Side-chain replacements in a nanobody against a DUF3489 domain

The target is a DUF3489 domain-containing protein from Phyllobacteriaceae: MQKSTKANVILKKLRMTRGATVAQMMEATDWQSHSVRGFLSAVVRKKLDLNLVSEVGRDGQRRYRILDEDAGGAS

The starting nanobody (VHH) is: QVQLVESGGGLVQAGGSLRLSCAASGYTSSIYTIGWYRQAPGKERELVAGINWRSGRTYYADSVKGRFTISRDNAKNTVYLQMNSLKPEDTAVYYCAALDLDDVDKQYWGQGTQVTVSS

Here is the predicted structure of the unmutated complex.
């Protein structure tokens, strides 16, 4: 399996409690905005099937983060 | 386009239970997750619980773990939030929201339903 350093950087940021903005992920990878968004949809959500959520904070910025999979009470 | 309709809110005494429903209609194949958010007066909207539409995996905020259970009825495109052991601090407007599978910036919101927990 080939491991991408830039993909792993994004995944680490997304697993942090505060997550990351698109701008932060662009800065960390030197990717354009559309490439970051494509990675989030095609790889994180579809290929890896991770729980990637987002919401707009008080500062008006959308933050993306991966939530823990095994939150109790699952049915 | 996806439409979300919440129901099931109301007034309940502390320690009681309430079940919220979120019915999804329209182009529901575009749904990635459905989640419940809540906003109490003077506070920011916060994520309460959610369910991945494809995998069925669930997630919960720490403040509701063990008390709230999210589930879905695949046949009816409906998500439920069973709220047990309710506390006054659970009082809020509860919103259902869906995230889009392909457009990570797109989301859909319901109108909100009031939940009031009295002592």
């Amino acid at each position: 399996m080939q491991k991408s350093t830039k993909a792993n950087v994004i995944l680490k940021k997304l697993r942090m409690t505060r997550g990351a903005t698109v701008a932060q992920m662009m800065e960390a990878t030197d990717w354009q905005s559309h490439s970051v968004r494509g990675f989030l949809s095609a790889v994180v959500r579809k290929k890896l099937d991770l729980n990637l959520v987002s919401e707009v904070g008080r500062d008006g910025q959308r933050r993306y983060r991966i939530l823990d999979e095994d939150a109790g009470g699952a049915s | 386009q996806v439409q979300l309709v919440e129901s099931g809110g109301g007034l309940v005494q502390a320690g009681g239970s309430l079940r919220l429903s979120c019915a999804a209609s329209g182009y529901t194949s575009s749904i990635y997750t459905i989640g419940w958010y809540r906003q109490a007066p003077g506070k920011e909207r916060e994520l309460v619980a959610g369910i991945n539409w494809r995998s069925g995996r669930t997630y919960y905020a720490d403040s509701v773990k063990g008390r709230f259970t999210i589930s879905r009825d695949n046949a009816k495109n409906t998500v439920y939030l069973q709220m047990n052991s309710l506390k006054p601090e659970d009082t809020a407007v509860y919103y259902c929201a869906a995230l889009d599978l392909d457009d990570v910036d797109k989301q859909y919101w319901g109108q909100g339903t009031q939940v009031t927990v009295s002592s």

Residues are numbered sequentially along each chain, with no antibody scheme. Every structure and every change in binding here comes from a prediction model, and nothing is measured.

The site spans a helical face of the target (R37, L40, S41, R45), a loop (D49 to N51) and neighbouring strands (L52 to S54, R62, Y64), with L67 at one edge. The nanobody's CDR3 lies against the helix and strands, while CDR1 and CDR2 meet the loop. Each step makes replacements in the current lead, the best design so far, and is compared with it.

Step 1 is Y59M in CDR2, where the tyrosine rests against target L67. Under this variant, interaction with the target is predicted to be disfavoured. The model cannot place the nanobody reliably, so there are no new contacts to read. A flexible methionine may cover the leucine less well than a flat ring does. The starting design remains the lead.

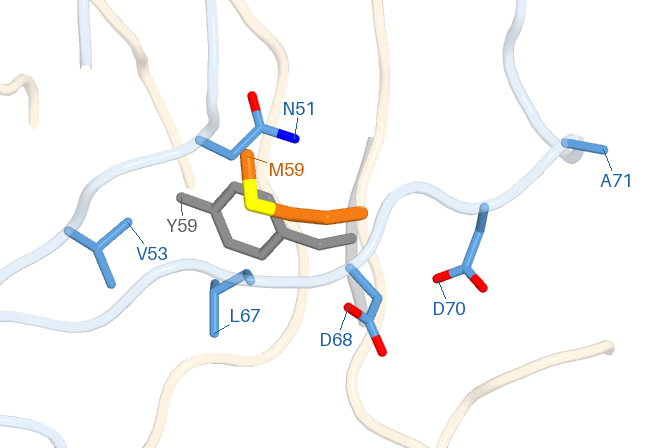
Y59M near target N51, V53 and L67, with the old side chain gray, the new one orange and target residues blue. In every panel, a dashed line is a polar contact in that particular model; the description keeps to bonds found in a majority of the models.

Step 2 combines R54Y and T58M in CDR2 with L99Y in CDR3. R54 only grazes target K46, T58 grazes target E69 and A71, and L99 sits against target V53. The variant shows poorer predicted binding and is set aside. Its placement is uncertain, and the loss cannot be assigned to any one replacement.

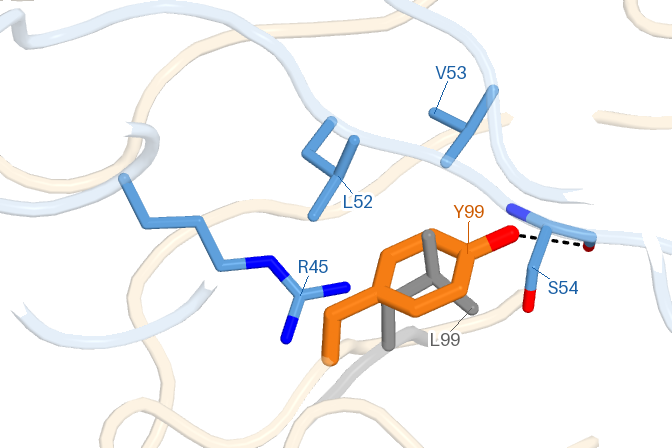
L99Y beside target R45, L52, V53 and S54.

Step 3 is Y32W in CDR1. The tyrosine lies against target R45 and L52 and hydrogen-bonds to the target backbone at L50 and L52. On this prediction, Y32W would make binding about the same. Tryptophan keeps the R45 contact and the bond to L52, but loses the L52 packing and the bond to L50. A different ring seems able to do enough of the same job. Y32 stays.

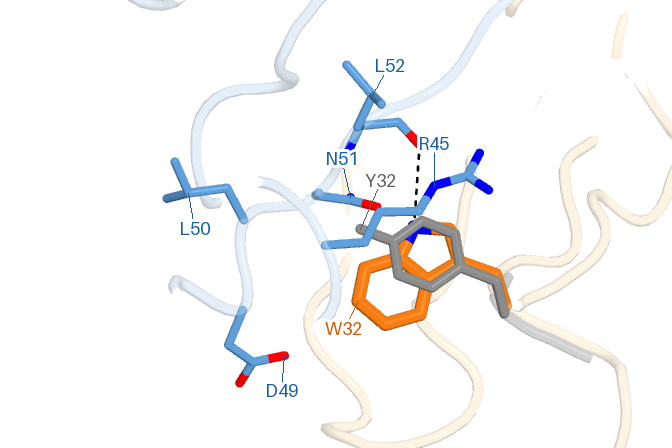
Y32W beside target R45 and residues D49 to L52.

Step 4 combines N52L and R54E in CDR2 with V104E in CDR3. N52 hydrogen-bonds to target N51, R54 is at the fringe of target K46, and V104 nestles among target R37, L40, S41, R45 and Y64. As a result of these replacements, predicted affinity decreases, and no dependable complex emerges. Burying a carboxylate in the valine's place could be costly even with arginines nearby, but this step does not isolate that effect. None of the three is kept.

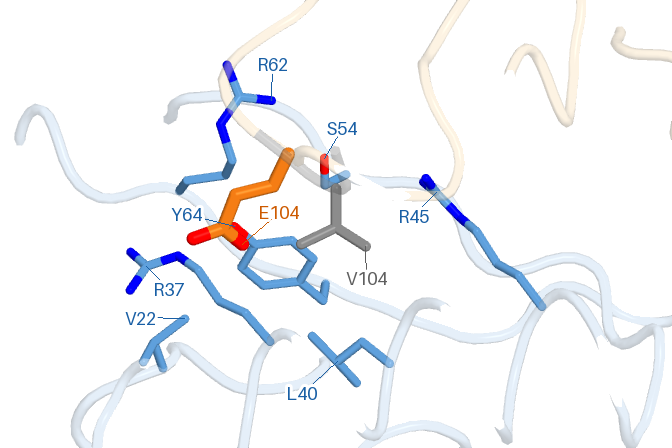
V104E laid onto the earlier design's pose, among target R37, L40, R45 and Y64.

Step 5 is Y32H, again replacing the ring that touches target R45, L50 and L52. Given Y32H, the model expects binding that is essentially unaltered. Histidine lies against target R45 and hydrogen-bonds to D49 and to the backbone of R45 and L50. Elsewhere, binder N52 and Q107 gain hydrogen bonds, while D105 loses its packing against target R37. The gains and losses apparently balance, and the lead does not change.

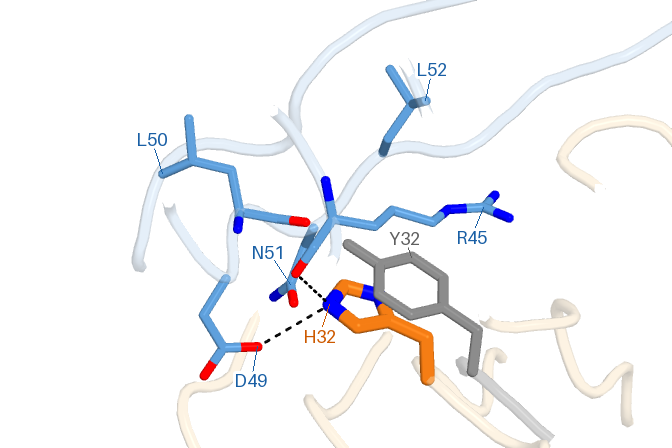
Y32H beside target R45, D49, L50 and L52.

Step 6 is L99E in CDR3, where the leucine contacts target V53. Under the L99E variant, interaction with the target is predicted to be favoured. Glutamate keeps that contact and adds a salt bridge to target R45. Binder Q107 gains a bond to the backbone of target S54, and Y32 loses its bond to target L52. Glutamate probably suits the spot because its carbon stem can touch the valine while its charged tip reaches the arginine. This becomes the current lead.

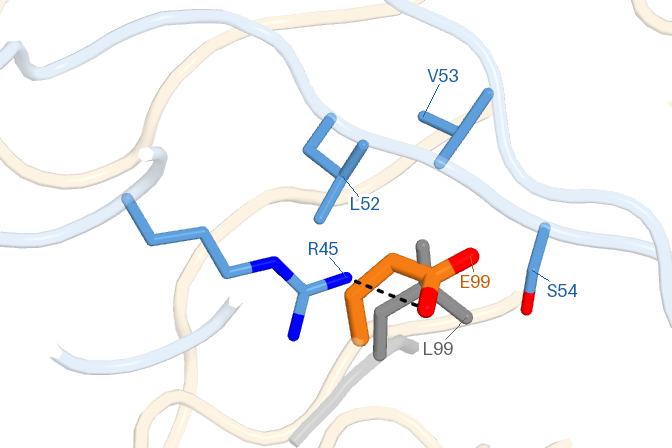
L99E beside target R45, L52, V53 and S54.

Step 7 combines Y59I in CDR2 with D105Q and Q107Y in CDR3. Y59 covers target L67. D105 lies against target R37, forms a salt bridge with it and hydrogen-bonds to Y64, while Q107 bonds to target R62 and the S54 backbone. The variant shows much poorer predicted binding, with no trustworthy placement, and is dropped. Removing a ring, a charge and a polar amide together plausibly undoes several supports, though their shares are unknown.

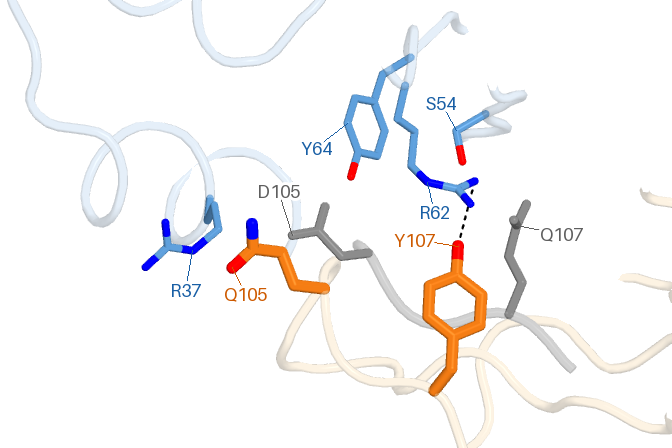
D105Q and Q107Y near target R37, S54, R62 and Y64.

Step 8 is R57W in CDR2. In the current lead, the arginine bonds to the backbone of target D49 and pairs with target E69. On this prediction, R57W would make binding much the same. Tryptophan settles against target N51, L67 and E69, so its broad surface may make up for the lost polar contacts in this setting. R57 stays.

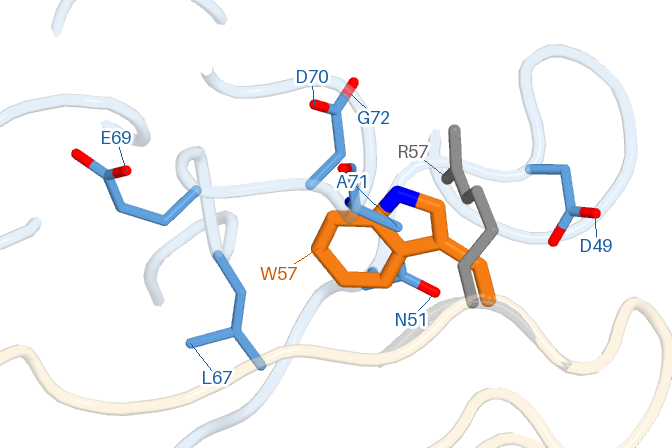
R57W near target D49, N51, L67 and E69.

Step 9 is G56D, at a CDR2 position with no persistent target contact. As a result of G56D, predicted affinity holds. The aspartate finds no partner either, which probably explains why the added charge matters little. It is not kept.

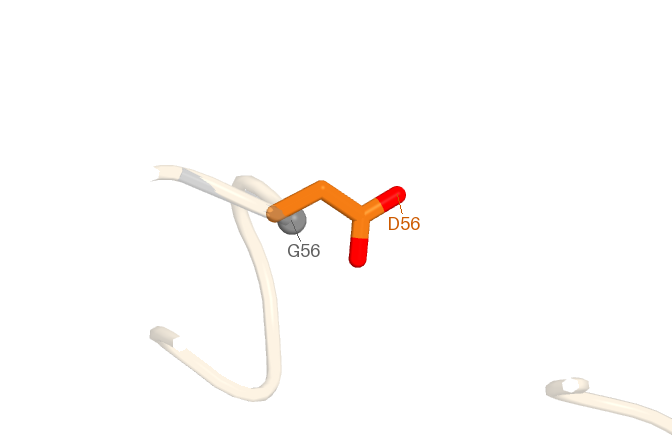
G56D, with no target residue close enough to draw.

Step 10 is V104A, shortening the CDR3 side chain surrounded by target R37, L40, S41, R45 and Y64. Given V104A, the model expects binding that is diminished, and it no longer settles on a clear arrangement. Alanine lacks the valine's two methyl branches and likely leaves this hollow underfilled. The valine stays.

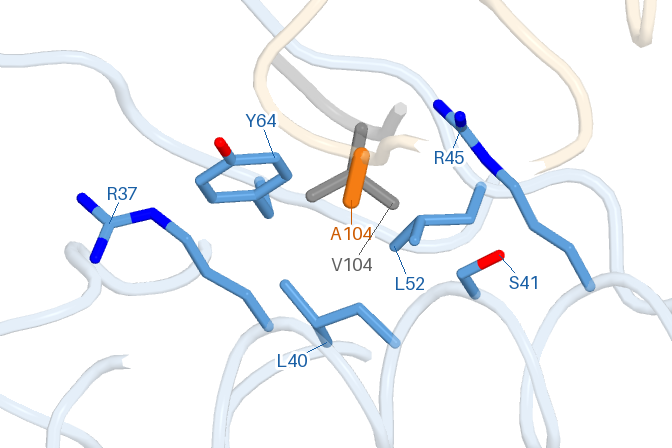
V104A among target R37, L40, S41, R45, L52 and Y64.

Step 11 is G56Y, again at the CDR2 glycine that makes no lasting contact. Under this variant, interaction with the target is predicted to be largely unaffected. The tyrosine does not engage the target, although neighbouring R57 gains packing and a salt bridge with target D49. Position 56 appears to lie outside the interface, tolerating both charge and bulk. The lead is unchanged.

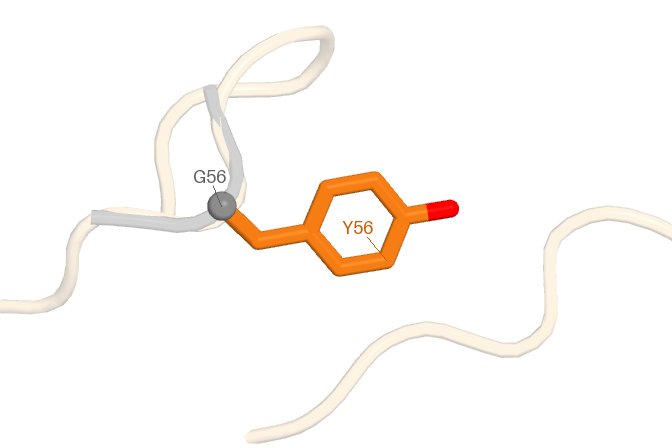
G56Y, with no target residue near enough to show.

Step 12 combines T33S in CDR1 with R54K and S55H in CDR2. The old residues make only glancing contacts: T33 with target N51 and V53, R54 with target K46, and S55 with target D49. The variant shows better predicted binding. H55 lies against target D49 and hydrogen-bonds to it, while S33 remains marginal and K54 has no steady partner. In CDR3, the V104 backbone and Q107 gain bonds to target S54, and D105 comes against target R62. Binder N52 loses its bond to target N51. The histidine's longer reach is a plausible contributor, but it is not tested alone. All three replacements enter the current lead.

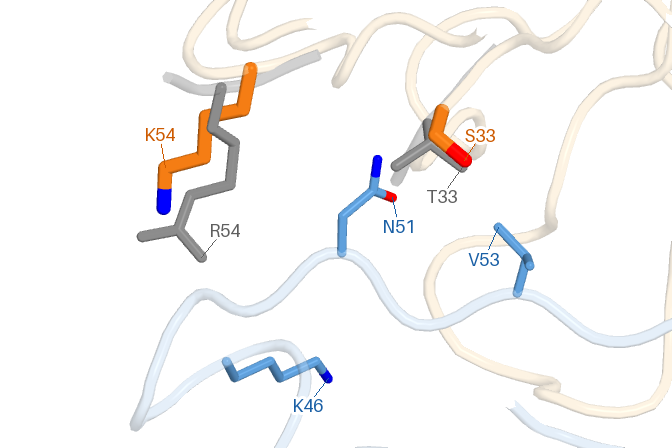
T33S and R54K near target K46, N51 and V53.

Step 13 is N52H in CDR2, where the asparagine now only brushes target N51. On this prediction, N52H would make binding stronger. Histidine rests against target N51 and bonds to the D49 backbone. CDR1 also engages further: Y32 gains a bond to the target R45 backbone and contact with L50, and S33 bonds to target N51. A ring that can both pack and hydrogen-bond seems to seat the two CDRs more snugly on the target loop. H52 is carried forward.

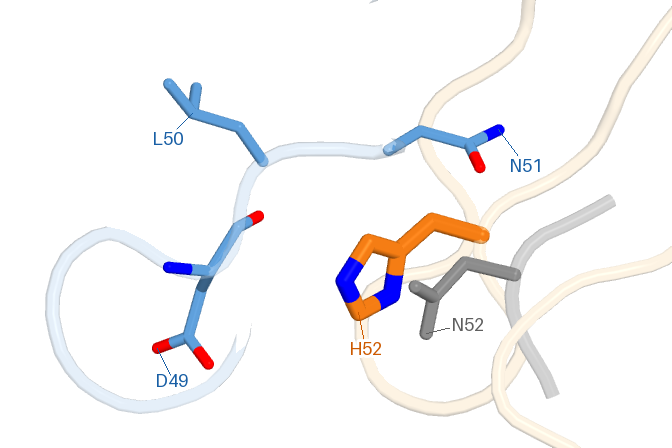
N52H beside target D49, L50 and N51.

Step 14 tries R57W on this newer lead, where the arginine bonds to the target D49 backbone and pairs with target D68. As a result of R57W, predicted affinity decreases sharply. Tryptophan touches target D49 and E69 and bonds to E69, but the CDR1 contacts gained in step 13 disappear. The same replacement was neutral in step 8, which suggests that the remodelled CDR2 depends on the arginine or has less room for a bulky ring. R57 is retained.

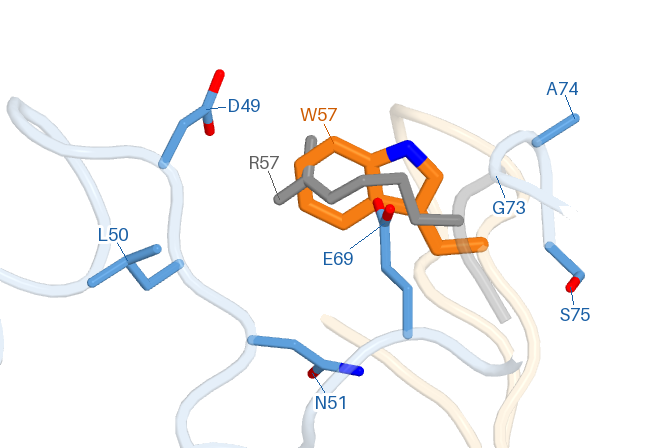
R57W near target D49, L50, N51 and E69.

Step 15 is Y32R in CDR1. The tyrosine now lies against target R45 and L50 and bonds to the backbone of both. Given Y32R, the model expects binding that is diminished. Arginine preserves those bonds and the R45 contact and adds a salt bridge to target D49. However, it loses the L50 packing and brings positive charge close to target R45. These costs likely outweigh the new ion pair, and Y32 stays.

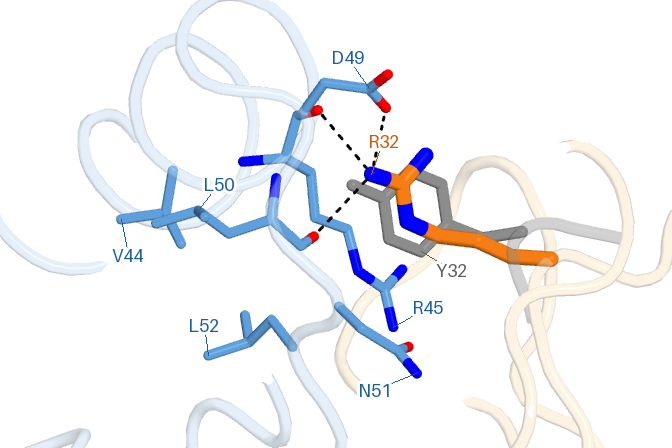
Y32R near target R45, D49, L50 and L52.

Step 16 is L101A in CDR3. This leucine began against target K46 but now only skims target R45. Under the L101A variant, interaction with the target is predicted to be favoured. Alanine is just as peripheral, and the only new contact is a bond from binder Q107 to the target S54 backbone. Shedding unused bulk may let CDR3 settle, though the contacts do not really explain the gain. This becomes the current lead.

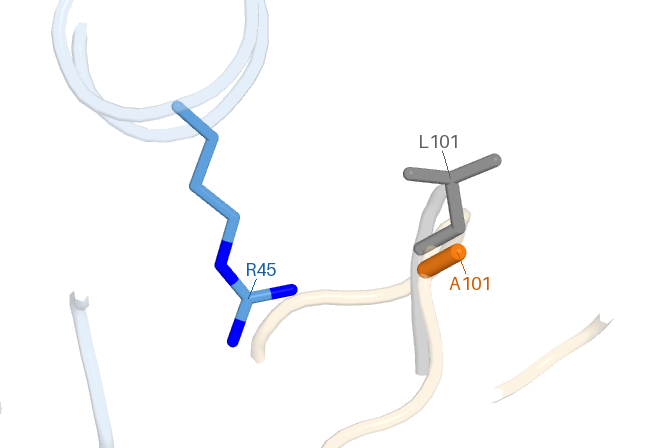
L101A near target R45.

Step 17 is Y32D, replacing the tyrosine that packs and hydrogen-bonds at target R45 and L50. The Y32D variant shows far poorer predicted binding, with no reliable docking, and is discarded. Aspartate might seem a match for target R45, but it is short, has no ring and would sit near the acidic target D49. With both rings tolerated on the starting design and both charges disfavoured later, this position appears to prefer an aromatic side chain.

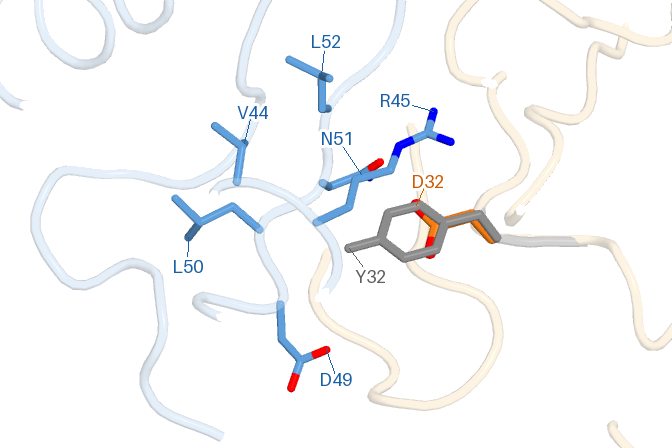
Y32D laid onto the earlier design's pose, near target R45, D49, L50 and L52.

Step 18 is W53I in CDR2, where the tryptophan has no sustained contact with the target. On this prediction, W53I would make binding about the same. Isoleucine also stays clear, so the large ring probably contributes little to the interface. The lead keeps W53.

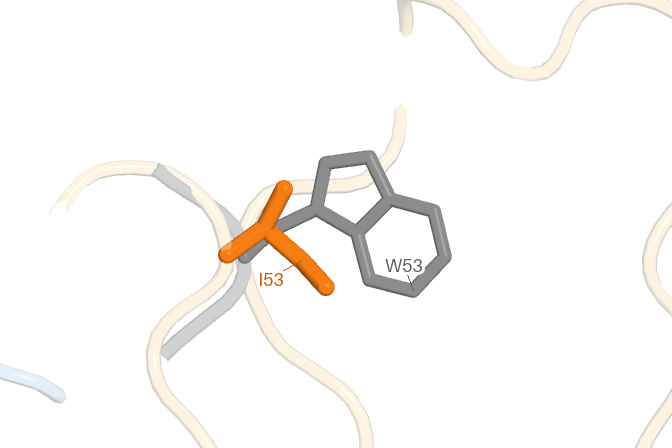
W53I, with no target residue within drawing range.

Step 19 is R57L, replacing the CDR2 arginine that engages target D68 and the D49 backbone. As a result of R57L, predicted affinity falls steeply. Leucine touches only target A71, and binder Q107 loses its bond to the target S54 backbone. Leucine offers neither a charge nor a hydrogen-bond donor in its side chain, which supports the idea that the later leads rely on arginine here. It is not adopted.

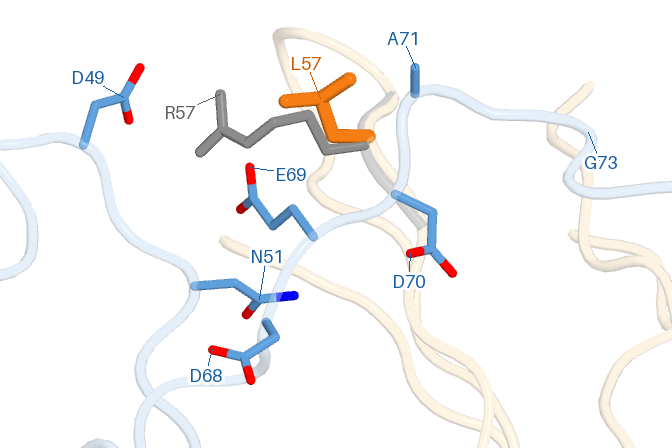
R57L near target D49, D68, E69 and A71.

The best design overall comes from step 16 and carries T33S, N52H, R54K, S55H, L99E and L101A. Its predicted binding is far better than that of the start, although the modelled interface is only moderately confident. Its sequence is: QVQLVESGGGLVQAGGSLRLSCAASGYTSSIYSIGWYRQAPGKERELVAGIHWKHGRTYYADSVKGRFTISRDNAKNTVYLQMNSLKPEDTAVYYCAAEDADDVDKQYWGQGTQVTVSS

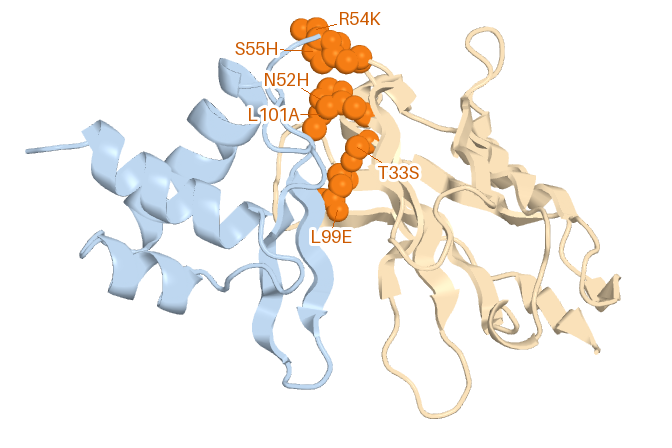
The whole final complex, with the target pale blue, the binder pale orange and side chains that differ from the start as orange spheres.

On the target's helix and strands, the predictions favour a CDR3 with a hydrophobic anchor flanked by acidic and polar groups. Binder V104 fills the hollow formed by target L40, S41, R45, L52 and Y64, and E99 pairs with target R45 while touching V53. Binder D105 pairs with target R37 and R62, and Q107 bonds to target S54 and R62, although neither is tested alone. A small residue is favoured at position 101.

Around the target's D49 to N51 loop, the predictions favour rings and hydrogen-bond donors: an aromatic residue at binder position 32, histidine at 52, and arginine at 57 reaching target D49 and D68. Binder H55 and K54 also engage target D49 in the final model, and S33 bonds to N51, but these three are supported only as a group. Tyrosine at 59 covers target L67 and bonds to R65. The framework adds untested contacts with target E55, R58 and L67.

The predictions argue against shrinking binder V104, putting either charge at 32, losing the ring at 59, or making 57 hydrophobic once the CDR2 histidines are in place. Positions 53 and 56 appear tolerant, but the replacements tried there offer no predicted gain.